The surface that the antibody covered lay along one side of a heavy metal transporter from Microbacteriaceae, or possibly a single domain of it. It took in one face of a helix, the neighbouring strands and a few loops. Every structure and binding outcome here came from prediction, and nothing was measured.

Target sequence: MTNTWAAPVTGLTCNGCVTTVTSQVTEIDGVTSVNVELVQGGTSTLTVYADREISDEEVQAALTAGGAFQLAR

Starting antibody Fv: VH: EVQLVESGGGLVQPGGSLRLSCAASGFTFSKYNMNWVRQAPGKGLEWVSYIRAKSDTTYYADSVKGRFTISRDNAKNSLYLQMNSLRAEDTAVYYCARMSAAYVTNTVSIKIDYWGQGTLVTVSS VL: DIVMTQSPLSLPVTPGEPASISCRSSQSLTHPNGITFLDWYLQKPGQSPQLLIYLASNRESGVPDRFSGSGSGTDFTLKISRVEAEDVGVYYCMQRLETLTFGQGTRLEIK

Predicted structure:
């Protein structure tokens, strides 16, 4: 089963941030794919595909491990 | 070097049981999701089962649900498939297969990257 | 369940010539943000399968650049620009949007 989670994210100021965010979020157990639609200096879209439901708390914890990235909701 | 070595195949009568093993080496087994995939003689590939690295989530093809159980022992670097109520249509080579991350620009996705050599299960009366 | 259909099932080719293998899915494998959950595998005679292409168009490390994948939605193509003797085997497409499902395979043979 593919579960899709998506939310706006702030704090992504460069392409290196995309790499950091995708790397950290992929470490969440059950994640099968991660995509970032980057809006530099604004609100980007983070989409997570997984084999289970993914919570906002799990994603925010991964974002915090990578830097000053914040769910915008 | 990543290695996946399956064992435990053999000849069994319909209704019987077998337990397959897959010994993993050359990587940190406990960090990788794993699959069983089978191939009937002269036929194509069929996915059988999936287990997460933490062993907390399993999935099965409809054709094996209720009869097969995937499990793993991370301390022993081993993946298992318990096969019960075997049928002739379960005759196949069974492969152990590893999942790993692939990076594409702004996307990371999990793919099957390594396969074992396979072990033959023959279900025949 | 997602059904994967390959054509042709048998593909005899002359060495040095191009080859093209088609794969169709019963539902779209492409998410609205552009990710396509379609991989290609090669199983050479007597060997385990090996990954060639992932996410429709990305070559796995070590795969020669004569192999290319394309397509989105429900229609996908694997192309070999110049077939070599080492390319013989059975080619499978596989979807991983919902569980995993392989196509039935395309046997590529020389001549």
């Amino acid at each position: 089963m593919t579960n899709t989670w998506a939310a706006p994210v702030t704090g992504l100021t460069c392409n290196g941030c995309v790499t950091t965010v995708t790397s950290q979020v992929t470490e969440i157990d059950g994640v099968t794919s991660v995509n970032v639609e980057l809006v530099q200096g604004g609100t980007s879209t983070l989409t997570v595909y997984a084999d289970r439901e993914i919570s906002d708390e799990e994603v925010q914890a991964a974002l915090t491990a990578g830097g000053a990235f914040q769910l915008a909701r | 070097e990543v290695q996946l070595v399956e064992s435990g195949g053999g000849l069994v009568q319909p209704g019987g049981s077998l337990r397959l093993s897959c010994a993993a080496s050359g990587f940190t087994f406990s960090k990788y999701n794993m699959n069983w995939v089978r191939q009937a003689p002269g036929k194509g590939l069929e996915w059988v089962s999936y287990i997460r690295a933490k062993s907390d989530t399993t999935y099965y093809a409809d054709s094996v649900k209720g009869r097969f159980t995937i499990s793993r022992d991370n301390a022993k670097n081993s993946l298992y498939l318990q096969m019960n109520s075997l049928r002739a249509e379960d005759t196949a080579v069974y492969y152990c297969a590893r999942m790993s991350a692939a990076y594409v620009t702004n996307t990371v996705s999990i793919k099957i990257d390594y396969w074992g050599q396979g072990t033959l299960v023959t279900v025949s009366s | 369940d997602i059904v994967m259909t390959q054509s042709p099932l048998s593909l005899p080719v002359t060495p040095g010539e191009p080859a093209s293998i088609s794969c169709r899915s019963s539902q779209s494998l492409t998410h609205p943000n552009g990710i396509t959950f379609l991989d290609w595998y090669l199983q050479k005679p007597g060997q385990s399968p090996q990954l060639l292409i992932y996410l429709a168009s990305n070559r796995e490390s070590g795969v020669p650049d004569r192999f290319s994948g394309s397509g989105s939605g429900t229609d996908f193509t694997l192309k070999i620009s110049r077939v070599e003797a080492e390319d013989v085997g059975v080619y499978y497409c596989m979807q991983r949007l919902e569980t995993l499902t392989f196509g039935q395979g395309t046997r590529l043979e020389i001549k």

Residues marked HC or LC belong to the antibody's heavy or light chain, and all others belong to the target. Numbering runs sequentially along each chain. Each design was built on the best one so far, the reference, and compared with it. The starting antibody, which served as the initial reference, could not be placed on the target with confidence.

The first design changed HC Ser109 to Gly in CDR-H3 and LC His31 to Tyr in CDR-L1. Without a reliable pose, neither old residue had known partners. The result was a poorer predicted binder. Its placement was still uncertain, so no contact explained the loss, and neither swap could be blamed individually.

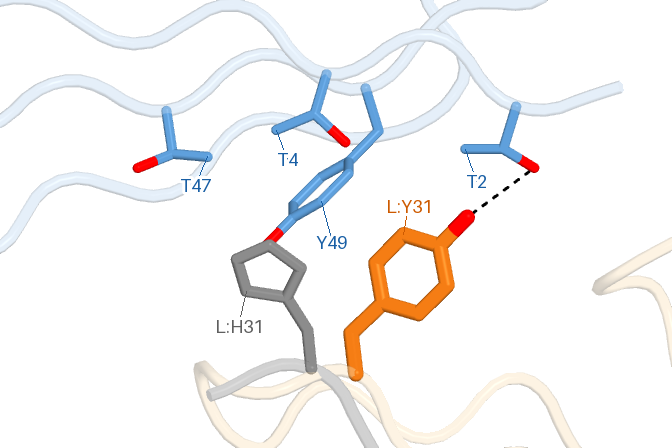
LC His31 to Tyr, with the old side chain in gray, the new one in orange, and target residues Thr2, Thr4, Thr47 and Tyr49 in blue. These views use one predicted model apiece and draw its polar contacts as dashes; the text follows the consensus of the predictions, so the two can differ.

Going back to the start, the next design changed only LC His31 to Asn, trading a ring with no assignable contacts for a small amide. Predicted affinity was lower. The antibody again found no dependable position, leaving the cause unknown.

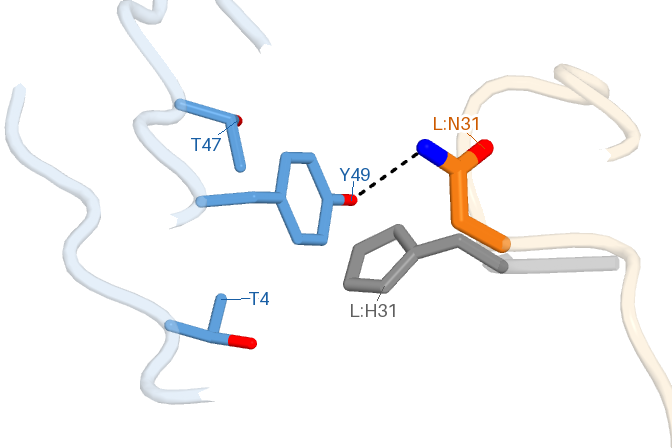
LC His31 to Asn, shown with target Thr4, Thr47 and Tyr49.

HC Ser109 to Gln put a longer polar side chain in CDR-H3, where the serine's partners were still undefined. This swap was expected to hurt. No trustworthy pose emerged to show why, and the starting sequence stayed the reference.

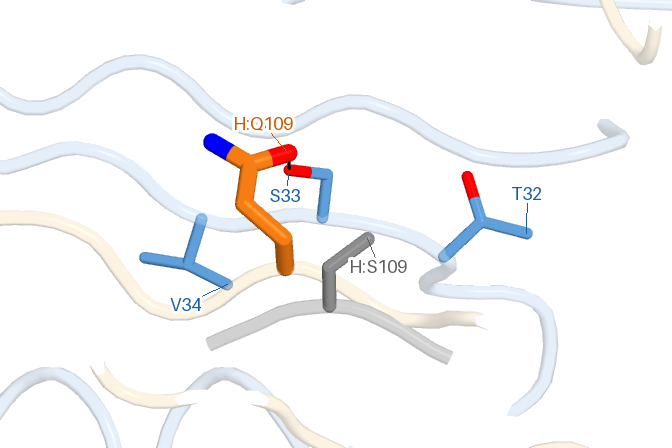
HC Ser109 to Gln, beside target Thr32, Ser33 and Val34.

HC Ser109 to Leu replaced the same unplaced serine with a hydrophobic residue. It came out as a predicted loss, with the binding mode unresolved. Since both Gln and Leu fared worse than Ser, the position may have preferred a small side chain, though no contacts could confirm that.

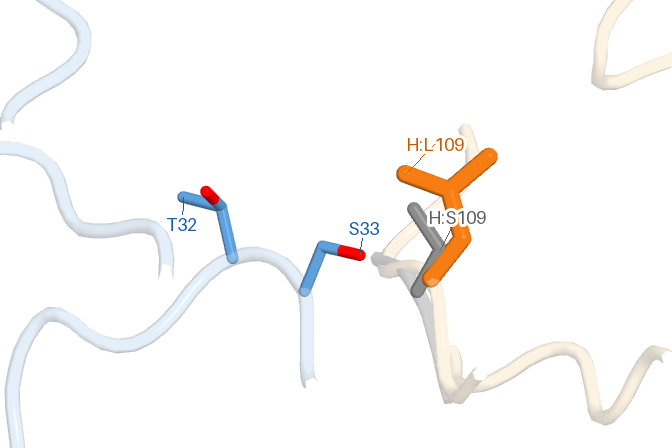
HC Ser109 to Leu, with target Thr32 and Ser33.

One residue along, HC Ile110 to Gly removed a branched side chain whose contacts were likewise unknown. The design was a poorer predicted binder, and it too failed to settle on the target. Glycine gives up hydrophobic surface and loosens a backbone, and either might have mattered.

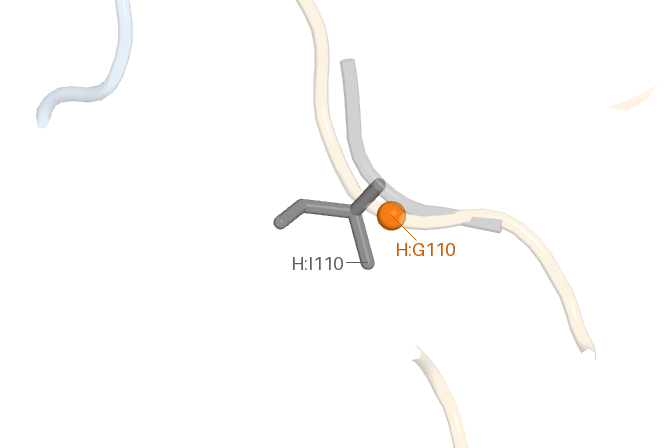
HC Ile110 to Gly, with the old binder laid onto the new pose and no target residue near enough to draw.

HC Ile110 to Leu kept the size of that unplaced side chain and moved its branch one carbon outward. Predicted affinity was far higher, and this design became the reference. The antibody now had a well-defined pose, in which HC Leu110 lay against Thr32 and made a main-chain hydrogen bond with it, as if pairing with the edge of the target's sheet.

Isoleucine has the same backbone groups, so that bond alone could not explain the gain. Leucine's shape probably let the loop seat against the strand in a way that neither isoleucine nor glycine supported.

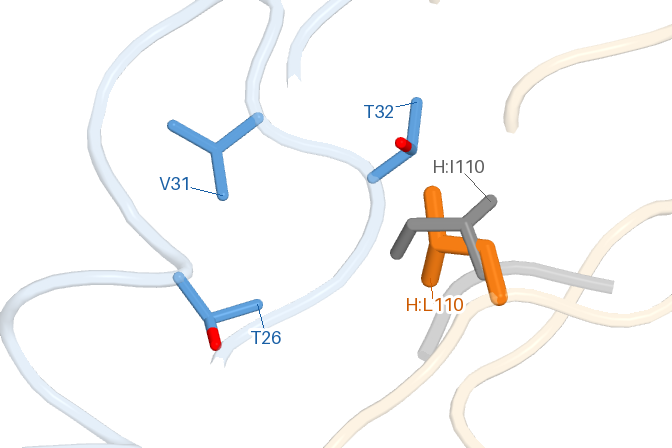
HC Ile110 to Leu, near target Thr26, Val31 and Thr32.

On the new reference came HC Tyr103 to Arg, also in CDR-H3. The tyrosine had made no consistent contact with the target. The modelled interface improved, and the swap was carried forward.

The arginine reached the helix, lying along Thr19 and hydrogen bonding to its backbone as well as to Thr22 and Ser23. Nearby, HC Asn106 gained a hydrogen bond to the backbone of Val36 while its own backbone lost one to Asn35. A long, flexible side chain tipped with hydrogen-bond donors appeared well suited to a helix face rich in hydroxyls, and it needed no acidic partner there.

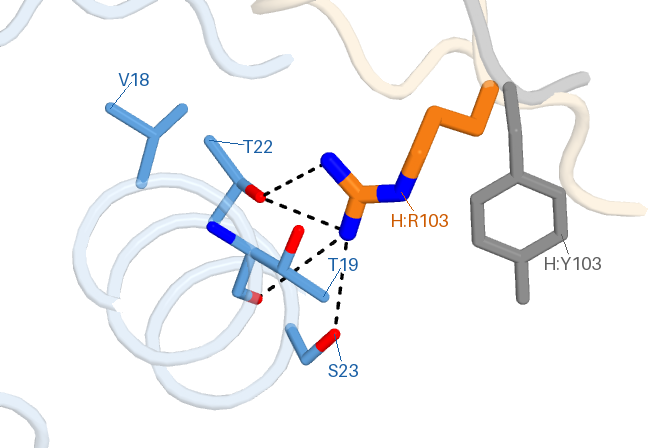
HC Tyr103 to Arg, with target Val18, Thr19, Thr22 and Ser23.

The following design combined HC Arg103 to Tyr with HC Val108 to Gly. The arginine had held the helix at Thr19, Thr22 and Ser23, while the valine had rested on Thr26 and paired its backbone with that of Val34. The predicted loss was large, and the reference stood.

This design no longer had a reliable pose. An earlier reference had docked with tyrosine at HC position 103 and differed from this one only in having HC Val108, so the glycine was the likely reason that the pose dissolved. Valine favours an extended backbone, and it probably steadied the strand pairing while bracing the loop against the helix.

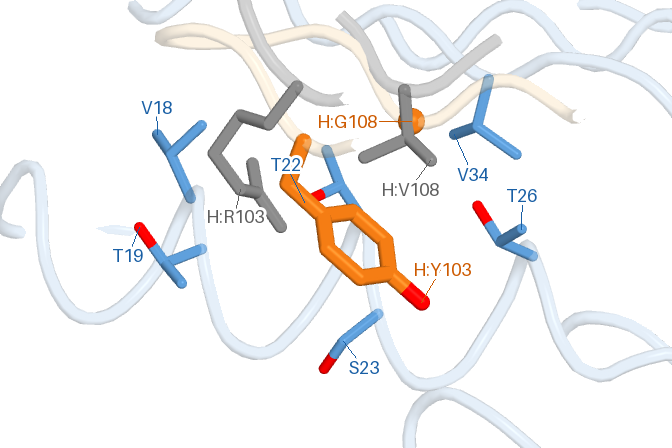
HC Val108 to Gly and HC Arg103 to Tyr, with target Val18, Thr19, Thr22, Ser23, Thr26 and Val34.

In CDR-H1, HC Asn33 to Lys lengthened a residue that had no lasting contact with the target and gave it a positive charge. The modelled interface deteriorated, so the swap was dropped.

The lysine did reach the target, touching Gly30 and hydrogen bonding to the backbone of Val31, and LC Glu98 came against Met1. However, HC Arg52 lost its packing with Asp29 and moved against the target's own Arg52, while LC Asn33 lost its packing with Asn35. The added contacts may not have paid for that rearrangement, which pressed two positive side chains together.

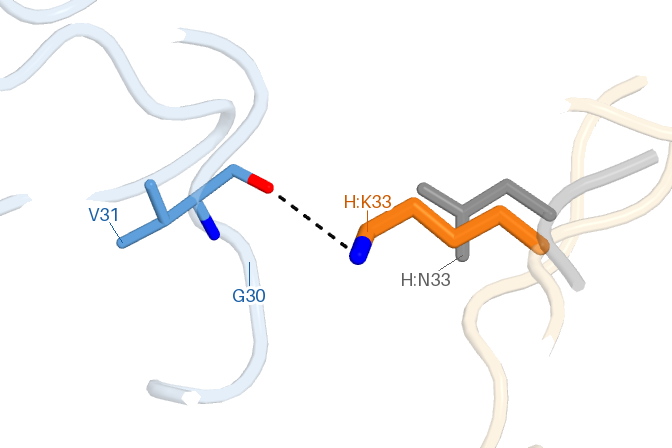
HC Asn33 to Lys, next to target Gly30 and Val31.

The next design changed LC His31 to Met and LC Asn33 to Asp, both in CDR-L1. The histidine had leaned on Tyr49 and hydrogen bonded to it. The asparagine had hydrogen bonded to Asn35 and Tyr49 and touched Asn35 and Glu37. Together the swaps gave a predicted gain, and the design took over as the reference.

LC Met31 kept the packing with Tyr49 without the hydrogen bond. LC Asp33 retained the asparagine's contacts, added a bond from its backbone to Asn35, and also nestled against Thr47 and Tyr49. Further off, LC Glu98 gained hydrogen bonds to the backbone of Met1 and Thr2, and HC Tyr50 met Met1. The light chain seemed to sit more snugly on the sheet, despite an acid now lying beside Glu37, but the credit could not be divided between the swaps.

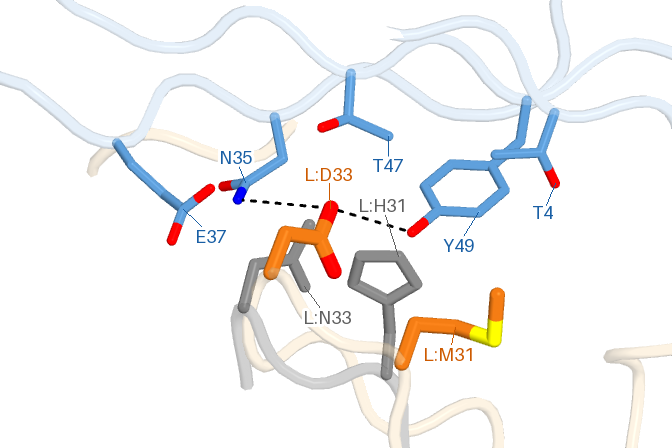
LC Asn33 to Asp and LC His31 to Met, with target Thr4, Asn35, Glu37, Thr47 and Tyr49.

LC Ile35 to Leu was then paired with LC Glu98 to Asn in CDR-L3. The isoleucine had sat against Asn35 and Tyr49, and the glutamate had bonded to the backbone of Met1 and Thr2. Predicted affinity was essentially unchanged, and the reference was retained.

Leucine made the same contacts as isoleucine, while the shorter asparagine held only Met1. In the heavy chain, the salt bridge to Asp29 passed from HC Arg52 to HC Lys54. Both light-chain positions appeared tolerant, although opposing effects could have cancelled.

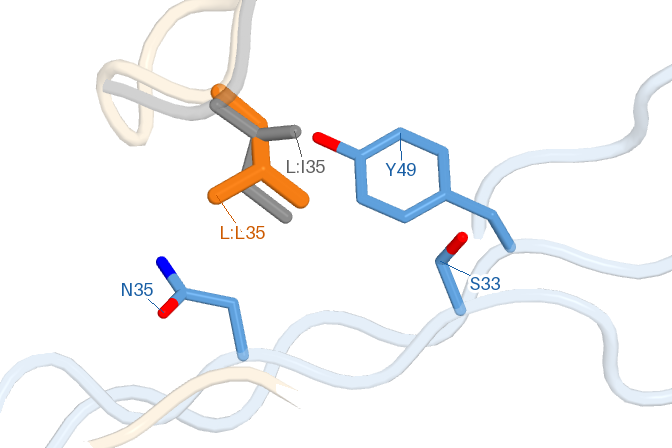
LC Ile35 to Leu, with target Ser33, Asn35 and Tyr49.

Back in CDR-H3, HC Asn106 to Asp exchanged an amide for a carboxylate. The asparagine had been tucked against Val18 and Val36, bonding to the Val36 backbone through both its main chain and its side chain. The swap was expected to hurt and was not kept.

The pose shifted, leaving the aspartate only grazing Ser33 and rearranging the CDR-H2 contacts around Asp29 and Asp51. Aspartate cannot donate a side-chain hydrogen bond as asparagine can, and a charge is costly to bury beside valines. Either could have driven the loop from its place.

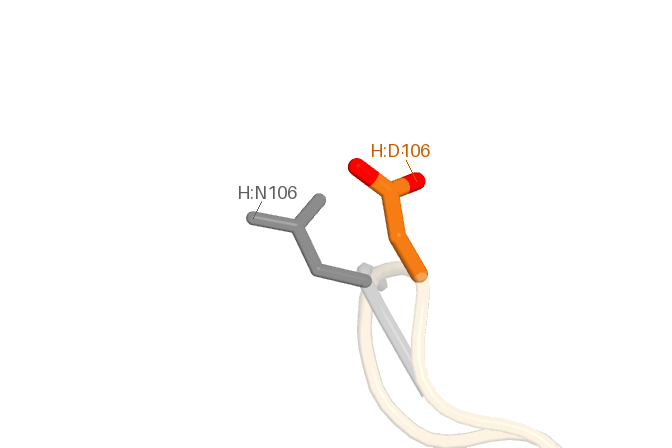
HC Asn106 to Asp, with the old binder superposed on the new pose and no target residue within drawing range.

HC Asp56 to Asn made the opposite exchange in CDR-H2, where the aspartate had sat near the like charge of Asp29. The design was neither a better nor a poorer predicted binder, so the reference remained.

The asparagine had no stable partner. New hydrogen bonds ran from HC Lys54 to the Glu27 backbone, HC Ser55 to Asp29 and HC Tyr59 to Asp51, but HC Tyr50 lost its packing with Met1 and Asp51, and HC Thr57 its packing with Asp51. Either the repulsion had been mild or these losses offset its relief.

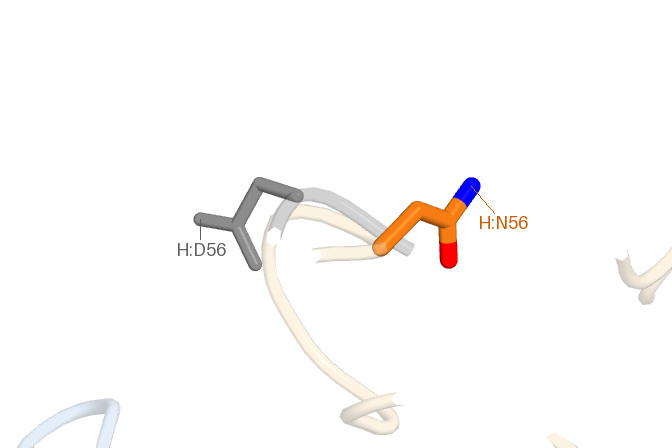
HC Asp56 to Asn, with the old binder overlaid on the new pose and no target residue close enough to show.

HC Arg52 to Asn shortened and neutralised another CDR-H2 residue. The arginine had formed salt bridges with Asp29 and Asp51 and had lain against Asp29, Gly30 and the target's similarly charged Arg52. The modelled interface held about level, and the swap was not adopted.

The asparagine hydrogen bonded to Asp51, as did HC Thr57. In this patch of mixed charge, the lost salt bridges were plausibly balanced by the new bonds and the removal of an arginine-to-arginine repulsion.

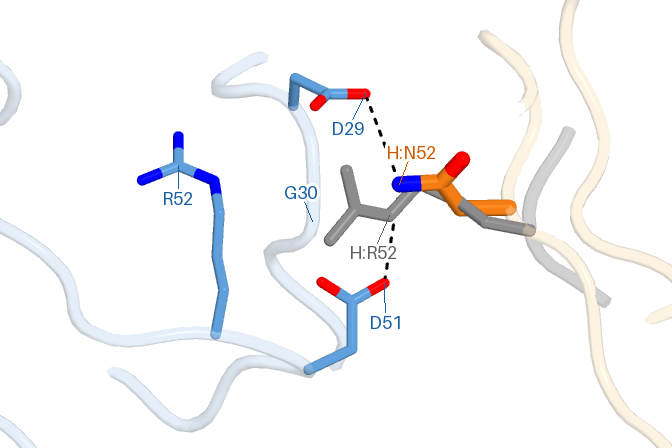
HC Arg52 to Asn, among target Asp29, Gly30, Asp51 and Arg52.

Another design joined HC Tyr59 to Met with HC Arg103 to Gln. The tyrosine had touched Met1 and bonded to the Asp51 backbone, and the arginine had spanned Thr19, Thr22 and Ser23. Predicted affinity was lower.

Methionine kept the Met1 contact but lost the hydrogen bond, and glutamine held only Thr22. HC Val108 gained contact with Thr22, while HC Tyr50 and HC Thr57 lost packing with Asp51 and LC Glu98 let go of Thr2. Both swaps thinned the polar contacts, so either might have caused the loss.

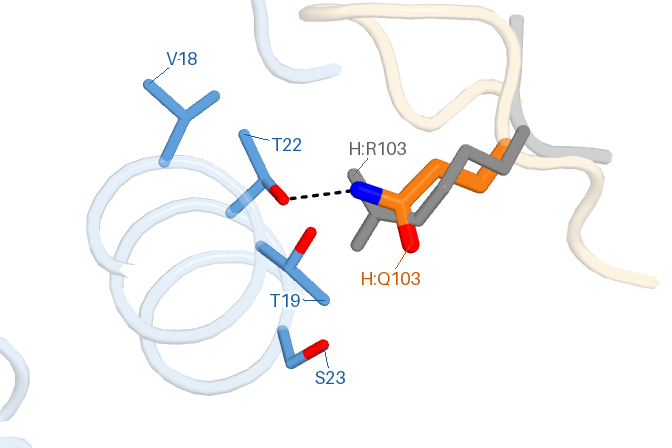
HC Arg103 to Gln, with target Val18, Thr19, Thr22 and Ser23.

The best design overall carried HC Ile110 to Leu, HC Tyr103 to Arg, LC His31 to Met and LC Asn33 to Asp. It was a far better predicted binder than the start, with a confidently modelled interface.

Final antibody Fv: VH: EVQLVESGGGLVQPGGSLRLSCAASGFTFSKYNMNWVRQAPGKGLEWVSYIRAKSDTTYYADSVKGRFTISRDNAKNSLYLQMNSLRAEDTAVYYCARMSAARVTNTVSLKIDYWGQGTLVTVSS VL: DIVMTQSPLSLPVTPGEPASISCRSSQSLTMPDGITFLDWYLQKPGQSPQLLIYLASNRESGVPDRFSGSGSGTDFTLKISRVEAEDVGVYYCMQRLETLTFGQGTRLEIK

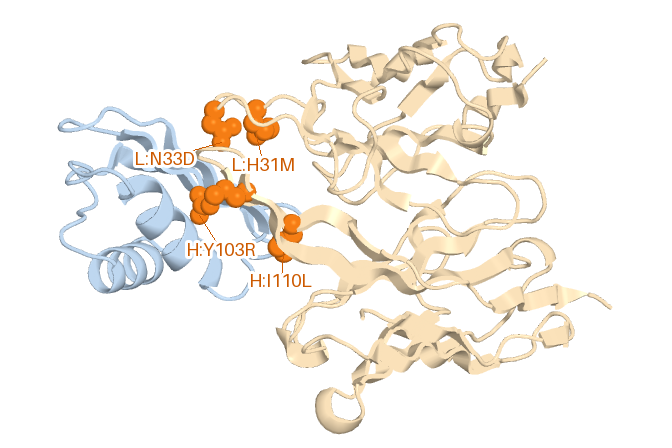
The whole final complex, with the target in pale blue, the binder in pale orange and the side chains that differ from the start as orange spheres.

Above all, the predictions favoured a CDR-H3 lying along the target strand from Thr32 to Val36, held by main-chain hydrogen bonds and close-fitting side chains. That meant leucine at HC 110 against Thr32, valine at HC 108 against Thr26, and a neutral amide at HC 106 beside Val18 and Val36. The small hydroxyl residues HC Thr107 and HC Ser109 bonded to Asn35 and Ser33. On the helix, the models preferred a long donor, arginine at HC 103, reaching Thr19, Thr22 and Ser23.

On the sheet face, they favoured LC Met31 and LC Asp33 as a pair, giving hydrophobic cover to Tyr49 and hydrogen bonds to Asn35 and Tyr49. The rim was more forgiving, with no predicted need for charge at HC 52 or HC 56, or apparently at LC 98. What the predictions argued against was glycine or bulky replacements for the serine in the strand-pairing stretch, an acid at HC 106, and a lysine at HC 33 reaching toward Gly30 and Val31.